The target is a protein annotated as a ferredoxin from the Volvocaceae, a family of green algae, and the sequence used here may be just one domain of it.

Target sequence: MTGPEPMPTTATATAPTAGKAAPMGGTMARGRMRECIDNCRDCETICEETISHCLNKGGAHAQPDFVLLLADCAVICRTSARFMIHGSLHHVHTCGACAKVCDACADDCESLMGATGGGREDDIMRKCADMCRTCAKSCAKMAATAGGGSA

The site is mostly helical. I51, S52, L55 and N56 lead into a loop containing G58 and G59, followed by a largely nonpolar stretch with A62, P64, D65, V67, L68, A71 and V75. The binder is a helical minibinder of 91 residues.

Starting binder sequence: SEEEERRRKEQLRQNIRDFQNLFDFFRSLPIIDETIYSVRELLLYYLSKFIREAKEAARSPEEWRLIRRLEEIRRDLRRFLREAKRDLARR

Co-folded model of the target and the binder:
Amino acid sequence: MTGPEPMPTTATATAPTAGKAAPMGGTMARGRMRECIDNCRDCETICEETISHCLNKGGAHAQPDFVLLLADCAVICRTSARFMIHGSLHHVHTCGACAKVCDACADDCESLMGATGGGREDDIMRKCADMCRTCAKSCAKMAATAGGGSA
Amino acid sequence: SEEEERRRKEQLRQNIRDFQNLFDFFRSLPIIDETIYSVRELLLYYLSKFIREAKEAARSPEEWRLIRRLEEIRRDLRRFLREAKRDLARR
Repeated sequence: MTGPEPMPTTATATAPTAGKAAPMGGTMARGRMRECIDNCRDCETICEETISHCLNKGGAHAQPDFVLLLADCAVICRTSARFMIHGSLHHVHTCGACAKVCDACADDCESLMGATGGGREDDIMRKCADMCRTCAKSCAKMAATAGGGSA
Repeated sequence: SEEEERRRKEQLRQNIRDFQNLFDFFRSLPIIDETIYSVRELLLYYLSKFIREAKEAARSPEEWRLIRRLEEIRRDLRRFLREAKRDLARR
């Protein structure tokens, strides 16, 4: 402790603590996880907005099982994002479920687009389907990186 | 016109089907959690919006009869969800 090597870095003001940017970019694995977090947050938002759109539109869009699927998709996306933010190793399980639920949600959104034949109101359904597909892909990749499983 | 009246009646019947189906679905659930409960605000919001719009447009006794059906669904949905909220608050 008495060595002359106790760096007086604070005295020189050479410690640019604002320069912690190097680990902010992280590894490819960290960047891929951040992208998945963002996708899950965006997917949660679009699923909730799509519930409002579908209740206003009515008919095939307002089917109870589809409204519930949108709600469930938002829940699993939020949960998966939180596990990844917390650094939980168990995120692989929530991401696995999230990928499957998002694909089911995208399937239904795409089916409704085909039934109506398009239009401006279908832009929301297309946006939801595309976001769900993107989120499903990134979540599947996150779940796959764990390998392992119960074996 | 008669075509416009037919379209208004068809829209009212679809609204009745949509919200009756949604109400029946929620009633069939064994438990209503906060996620399903928060969807109720959207259900009541859009059902009330459609009732208000239909009242402004209604021109015939049959349209008013269909509006009363929607109001009955809204009343039943409000009662059911108030009961579900009490159950959530106990836990």

On the binder's first helix, Q14 and D18 meet the target's loop, while L22 and F25 rest against target P64. On its second helix, T35 reaches target V75, and L43, Y46, K49 and F50 together cover target S52, L55 and N56. All the structures and effects described here come from computational assessment of the interface, with nothing measured in the laboratory. Each variant is made from the running best, initially the starting design, and every change is to the binder.

## Variant 1: Q14N/V39F

Binder Q14 lies against target G59, and V39 grazes target V67 and A71. With the first shortened and the second enlarged, the modelled interface deteriorates sharply. The binder can no longer be placed reliably, so there are no new contacts to read. Phenylalanine may crowd the target helix, or asparagine may fall short of the loop.

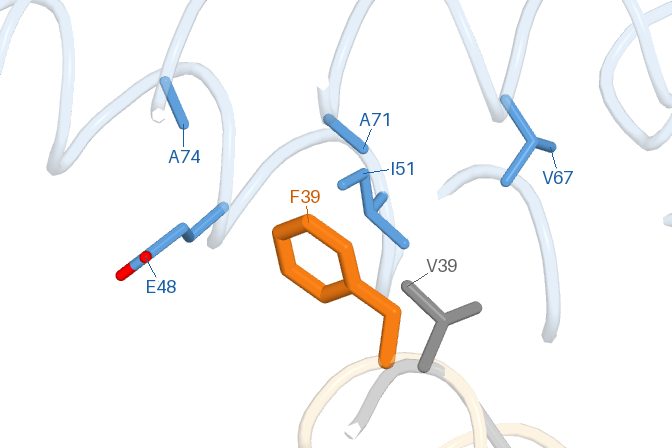
V39F near target V67, A71 and A74, with the old side chain in gray, the new one in orange and target residues in blue. Each close-up shows one of several predicted models, with close polar atoms joined by dashes; a bond that most other predictions lack is treated as absent in the text.

## Variant 2: W64R/R69E

Binder W64 and R69 sit on the third helix, and neither keeps contact with the target. Computed binding goes far down, leaving no trustworthy pose. Interface contacts do not explain this, though losing a large aromatic side chain might disturb the binder's own fold.

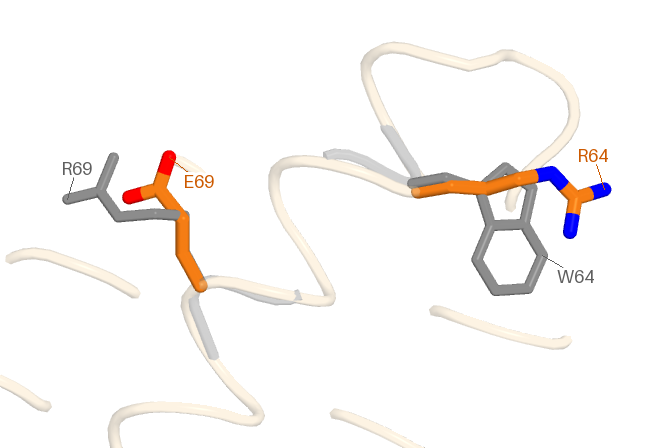
W64R/R69E superimposed on the earlier design's pose, with no target residue near enough to draw.

## Variant 3: N21Q/F25L

On the first helix, N21 only brushes target P64, whereas F25 presses against target P64 and L68. The result is a large deterioration of the modelled interface, with the binder's position uncertain. Aromatic rings stack well on proline, so leucine may cover this patch less well, but N21Q could share the blame.

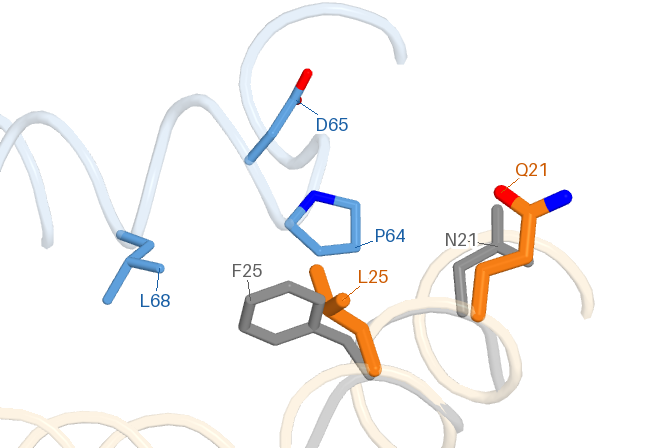
N21Q/F25L superimposed on the earlier design's pose, beside target P64, D65 and L68.

## Variant 4: L22Q/L42F/Y46F

Binder L22 touches target P64, L42 skims target I51, S52 and L55, and Y46 lies across target S52, L55 and N56. Computed binding drops steeply, and no dependable pose emerges. A polar amide at 22 may suit the proline surface poorly, and a ring at 42 may be too bulky. The effects cannot be separated here.

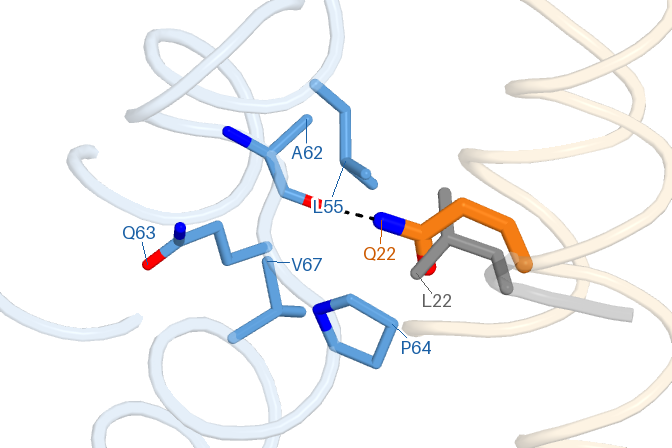
L22Q among target L55, A62, P64 and V67.

## Variant 5: L22G/I36V/K49Q

These changes remove the side chain of L22 from beside target P64, trim I36 at the edge of target L68, and replace K49, which hydrogen-bonds to target N56. The modelled interface deteriorates badly, with no settled placement. Glycine is a plausible cause, since it both gives up nonpolar surface and tends to destabilize helices.

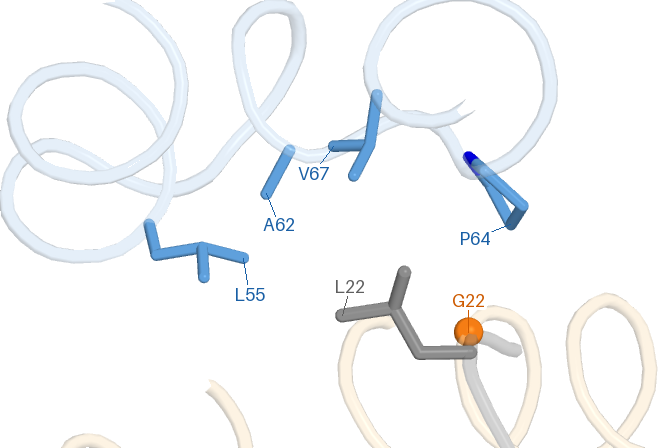
L22G superimposed on the earlier design's pose, with target L55, A62, P64 and V67.

## Variant 6: L43I/Y46F/F50K

Along the second helix, L43 contacts target L55, Y46 spans target S52, L55 and N56, and F50 leans on target N56. Computed binding goes up greatly, and this variant becomes the running best.

I43 and F46 keep their predecessors' partners. K50 still lies against target N56 and adds a hydrogen bond to its backbone. On the first helix, L22 now reaches target L55, and F26 meets target P64 and L68. Lysine can donate a hydrogen bond where phenylalanine cannot, which may help seat the binder, although the gain belongs to the three changes together.

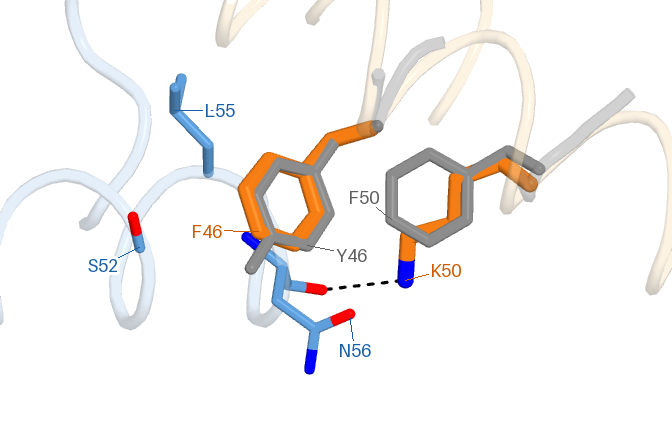
Y46F/F50K facing target S52, L55 and N56.

## Variant 7: L22T/I43D/F46W

In the running best, binder L22, I43 and F46 all converge on target L55, with L22 also on target P64 and F46 on target S52 and N56. Replacing them sends computed binding far down, and the pose becomes unreliable. Burying a charged aspartate against leucine is probably costly, and the smaller threonine and larger tryptophan may also fit poorly.

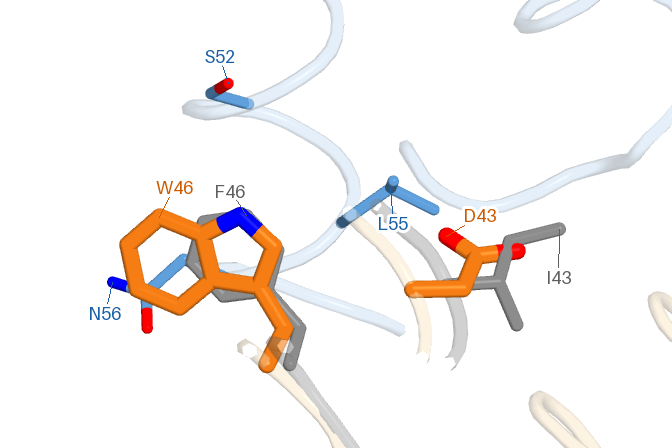
I43D/F46W superimposed on the earlier design's pose, near target S52, L55 and N56.

## Variant 8: D18H/F46H

Binder D18 touches target G58 and hydrogen-bonds to the backbone of G59, while F46 covers target S52, L55 and N56. With histidine at both positions, the modelled interface deteriorates severely and no clear pose remains. Histidine may be a poorer partner than aspartate for the loop backbone, and a less hydrophobic cover than phenylalanine for target L55.

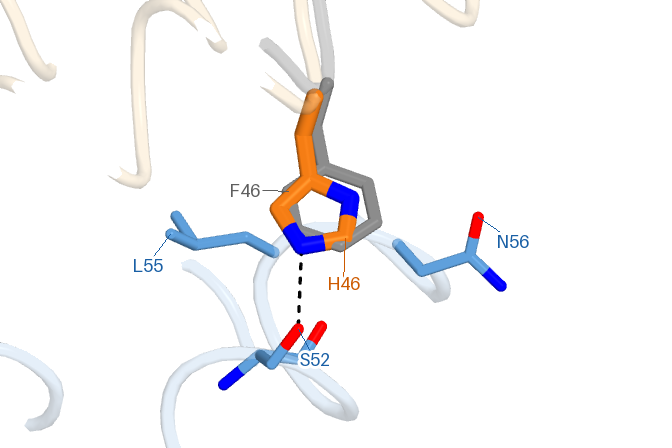
F46H beside target S52, L55 and N56.

## Variant 9: E72R/D76E

Binder E72 and D76 are third-helix residues with no lasting hold on the target. The modelled interface improves, so both changes are carried forward. R72 and E76 do not engage the target either, leaving the gain unexplained by contacts. Altered surface charge or glutamate's greater preference for helices might contribute.

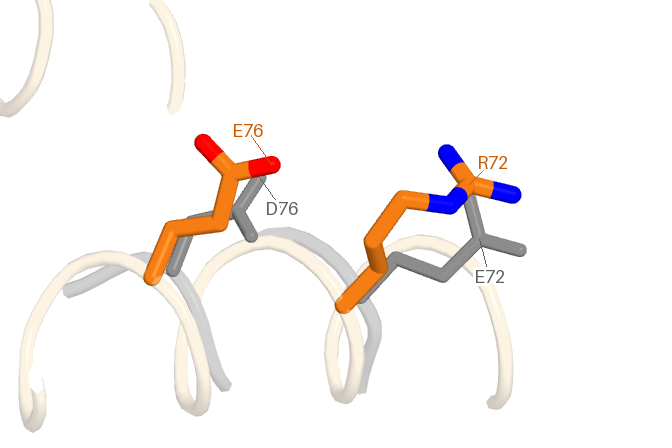
E72R/D76E, with no target residue close enough to show.

## Variant 10: L22I/L42T/I43V

Binder L22 bridges target L55 and P64, L42 lightly meets target I51, S52 and L55, and I43 rests on target L55. Computed binding falls by a wide margin. T42 and V43 both contact target L55, but I22 keeps only P64, and binder F26 loses a contact it had with target V67. All three new side chains branch close to the backbone, which may spoil the fit or strain the helices.

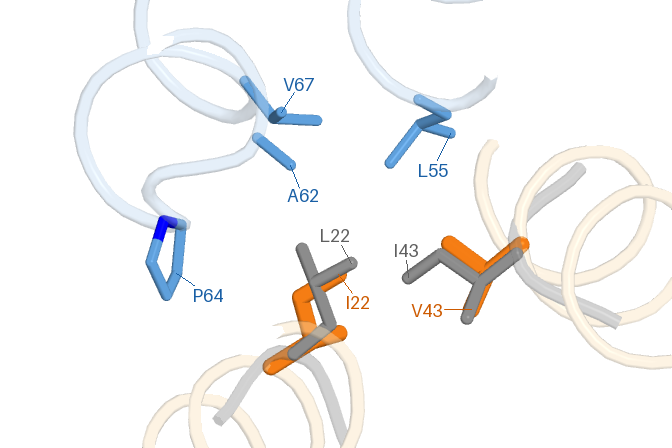
L22I/I43V with target L55, A62, P64 and V67.

## Variant 11: Q14I/K50Q

Binder Q14 sits against target G59, and K50 touches target N56 and bonds to its backbone. Here the modelled interface deteriorates greatly. I14 comes away from the target, Q50 only grazes N56 and makes no hydrogen bond, and binder D18 loses target G58. Glutamine may be too short to stand in for lysine, while isoleucine may loosen the hold on the loop.

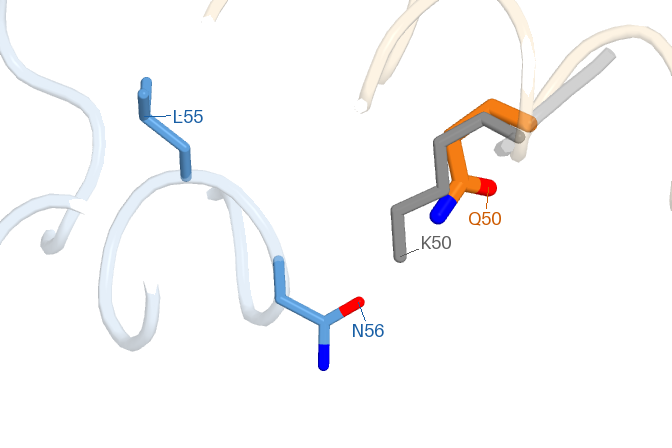
K50Q next to target L55 and N56.

## Variant 12: I16V/R40L

Neither I16 on the first helix nor R40 on the second touches the target consistently. Computed binding goes up, making this the running best. V16 and L40 also stay off the target, but binder L22 gains target A62. The effect is presumably indirect, perhaps a small adjustment in how the helices sit together.

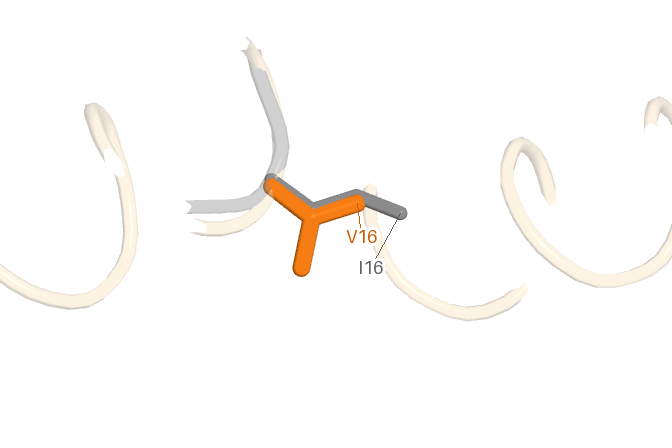
I16V, with no target residue within drawing distance.

## Variant 13: L22N/K50L

Binder L22 now nestles among target L55, A62 and P64, and K50 bonds to the backbone of target N56. A large fall in computed binding follows. N22 keeps target P64 and hydrogen-bonds to the backbone of A62, but leaves L55, which binder L42 now presses against. L50 loses the target, and the contacts of binder Q14 with G59, D18 with G58 and K49 with N56 disappear. The new hydrogen bond apparently cannot repay these losses.

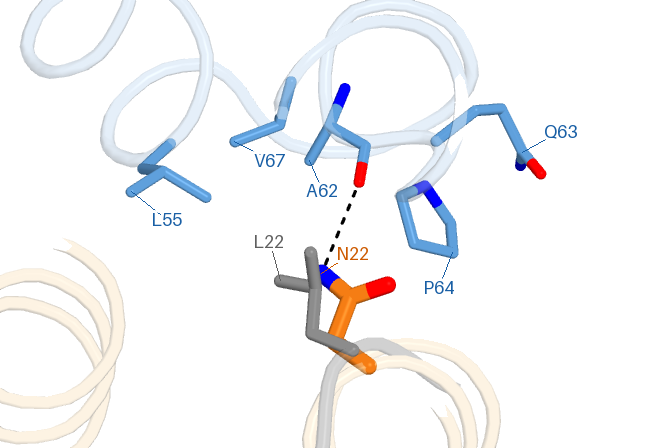
L22N among target L55, A62, P64 and V67.

## Variant 14: F19W/L42H

Binder F19 and L42 both lie at the fringe of target L55, with L42 also near target I51 and S52. The modelled interface deteriorates, though not drastically. W19 and H42 remain marginal, yet binder Q14 and D18 lose their contacts with the loop, including the hydrogen bond to target G59. The new rings may nudge the first helix away from it.

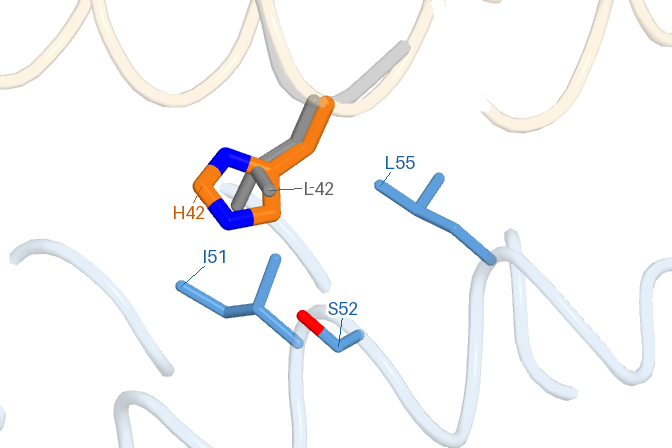
L42H near target I51, S52 and L55.

## Variant 15: F46Y/R69E

Binder F46 covers target S52, L55 and N56, while R69 has no regular partner on the target. Computed binding is essentially unchanged, and the running best stays. Y46 keeps the same contacts and E69 gains none. Position 46 therefore seems to accept either ring. By inference, Y46F was not the main factor in variants 4 and 6, and W64R is the likelier culprit in variant 2, although the backgrounds differ.

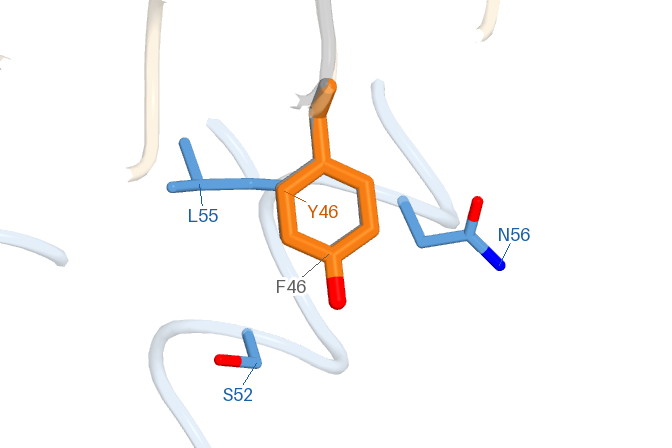
F46Y against target S52, L55 and N56.

## Variant 16: D18Y/F46T/K49N

Binder D18 holds target G58 and G59, F46 spans target S52, L55 and N56, and K49 hydrogen-bonds to N56. The modelled interface deteriorates heavily. Y18 touches both glycines and retains the backbone bond, but T46 loses target S52, N49 leaves the target, and binder Q14 loses G59. The shorter side chains at 46 and 49 probably lack the necessary reach.

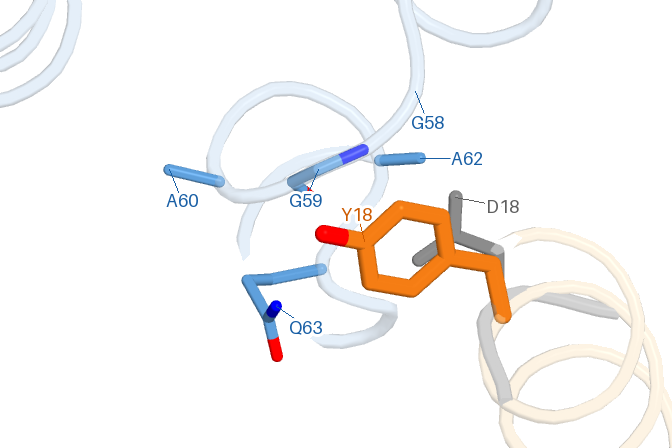
D18Y beside target G58, G59, A60 and A62.

## The overall best design

Variant 12 is the overall best. It carries L43I/Y46F/F50K, E72R/D76E and I16V/R40L, its interface is confidently predicted, and its computed binding is far above that of the start.

Final binder sequence: SEEEERRRKEQLRQNVRDFQNLFDFFRSLPIIDETIYSVLELILYFLSKKIREAKEAARSPEEWRLIRRLERIRRELRRFLREAKRDLARR

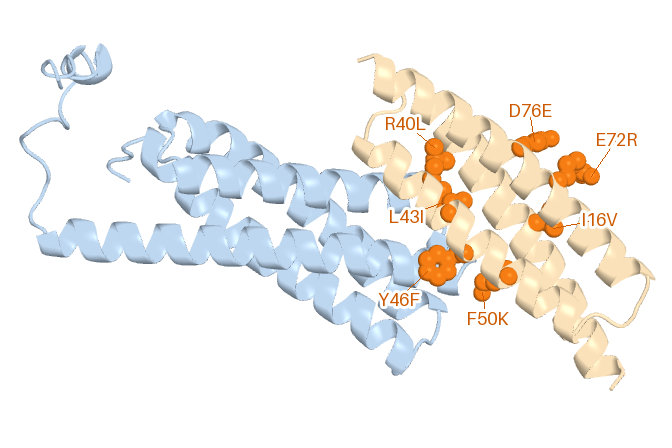
The whole final complex, with the target in pale blue, the binder in pale orange and side chains that differ from the start as orange spheres.

## What this target wants from a binder

The predictions favor a nonpolar center with hydrogen bonds at its edge. In the center, binder position 22 does best as leucine, reaching target L55, A62 and P64. Phenylalanines at 25 and 26 cover target P64, V67 and L68, while isoleucine at 43 and phenylalanine or tyrosine at 46 cover target L55. At the edge, the predictions favor long lysines at 49 and 50 to bond with target N56, and Q14 and D18 against the glycine loop. Binder T35 adds a contact with target V75, though like F26 it was never varied.

The changes to avoid, bearing in mind that each was tested alongside others, are glycine, polar residues or isoleucine at 22, aspartate or valine at 43, histidine, threonine or tryptophan at 46, and shorter side chains at 49 and 50. Every variant that replaced L42 also lowered computed binding. Positions off the interface deserve attention too, since changes there moved the predictions in both directions.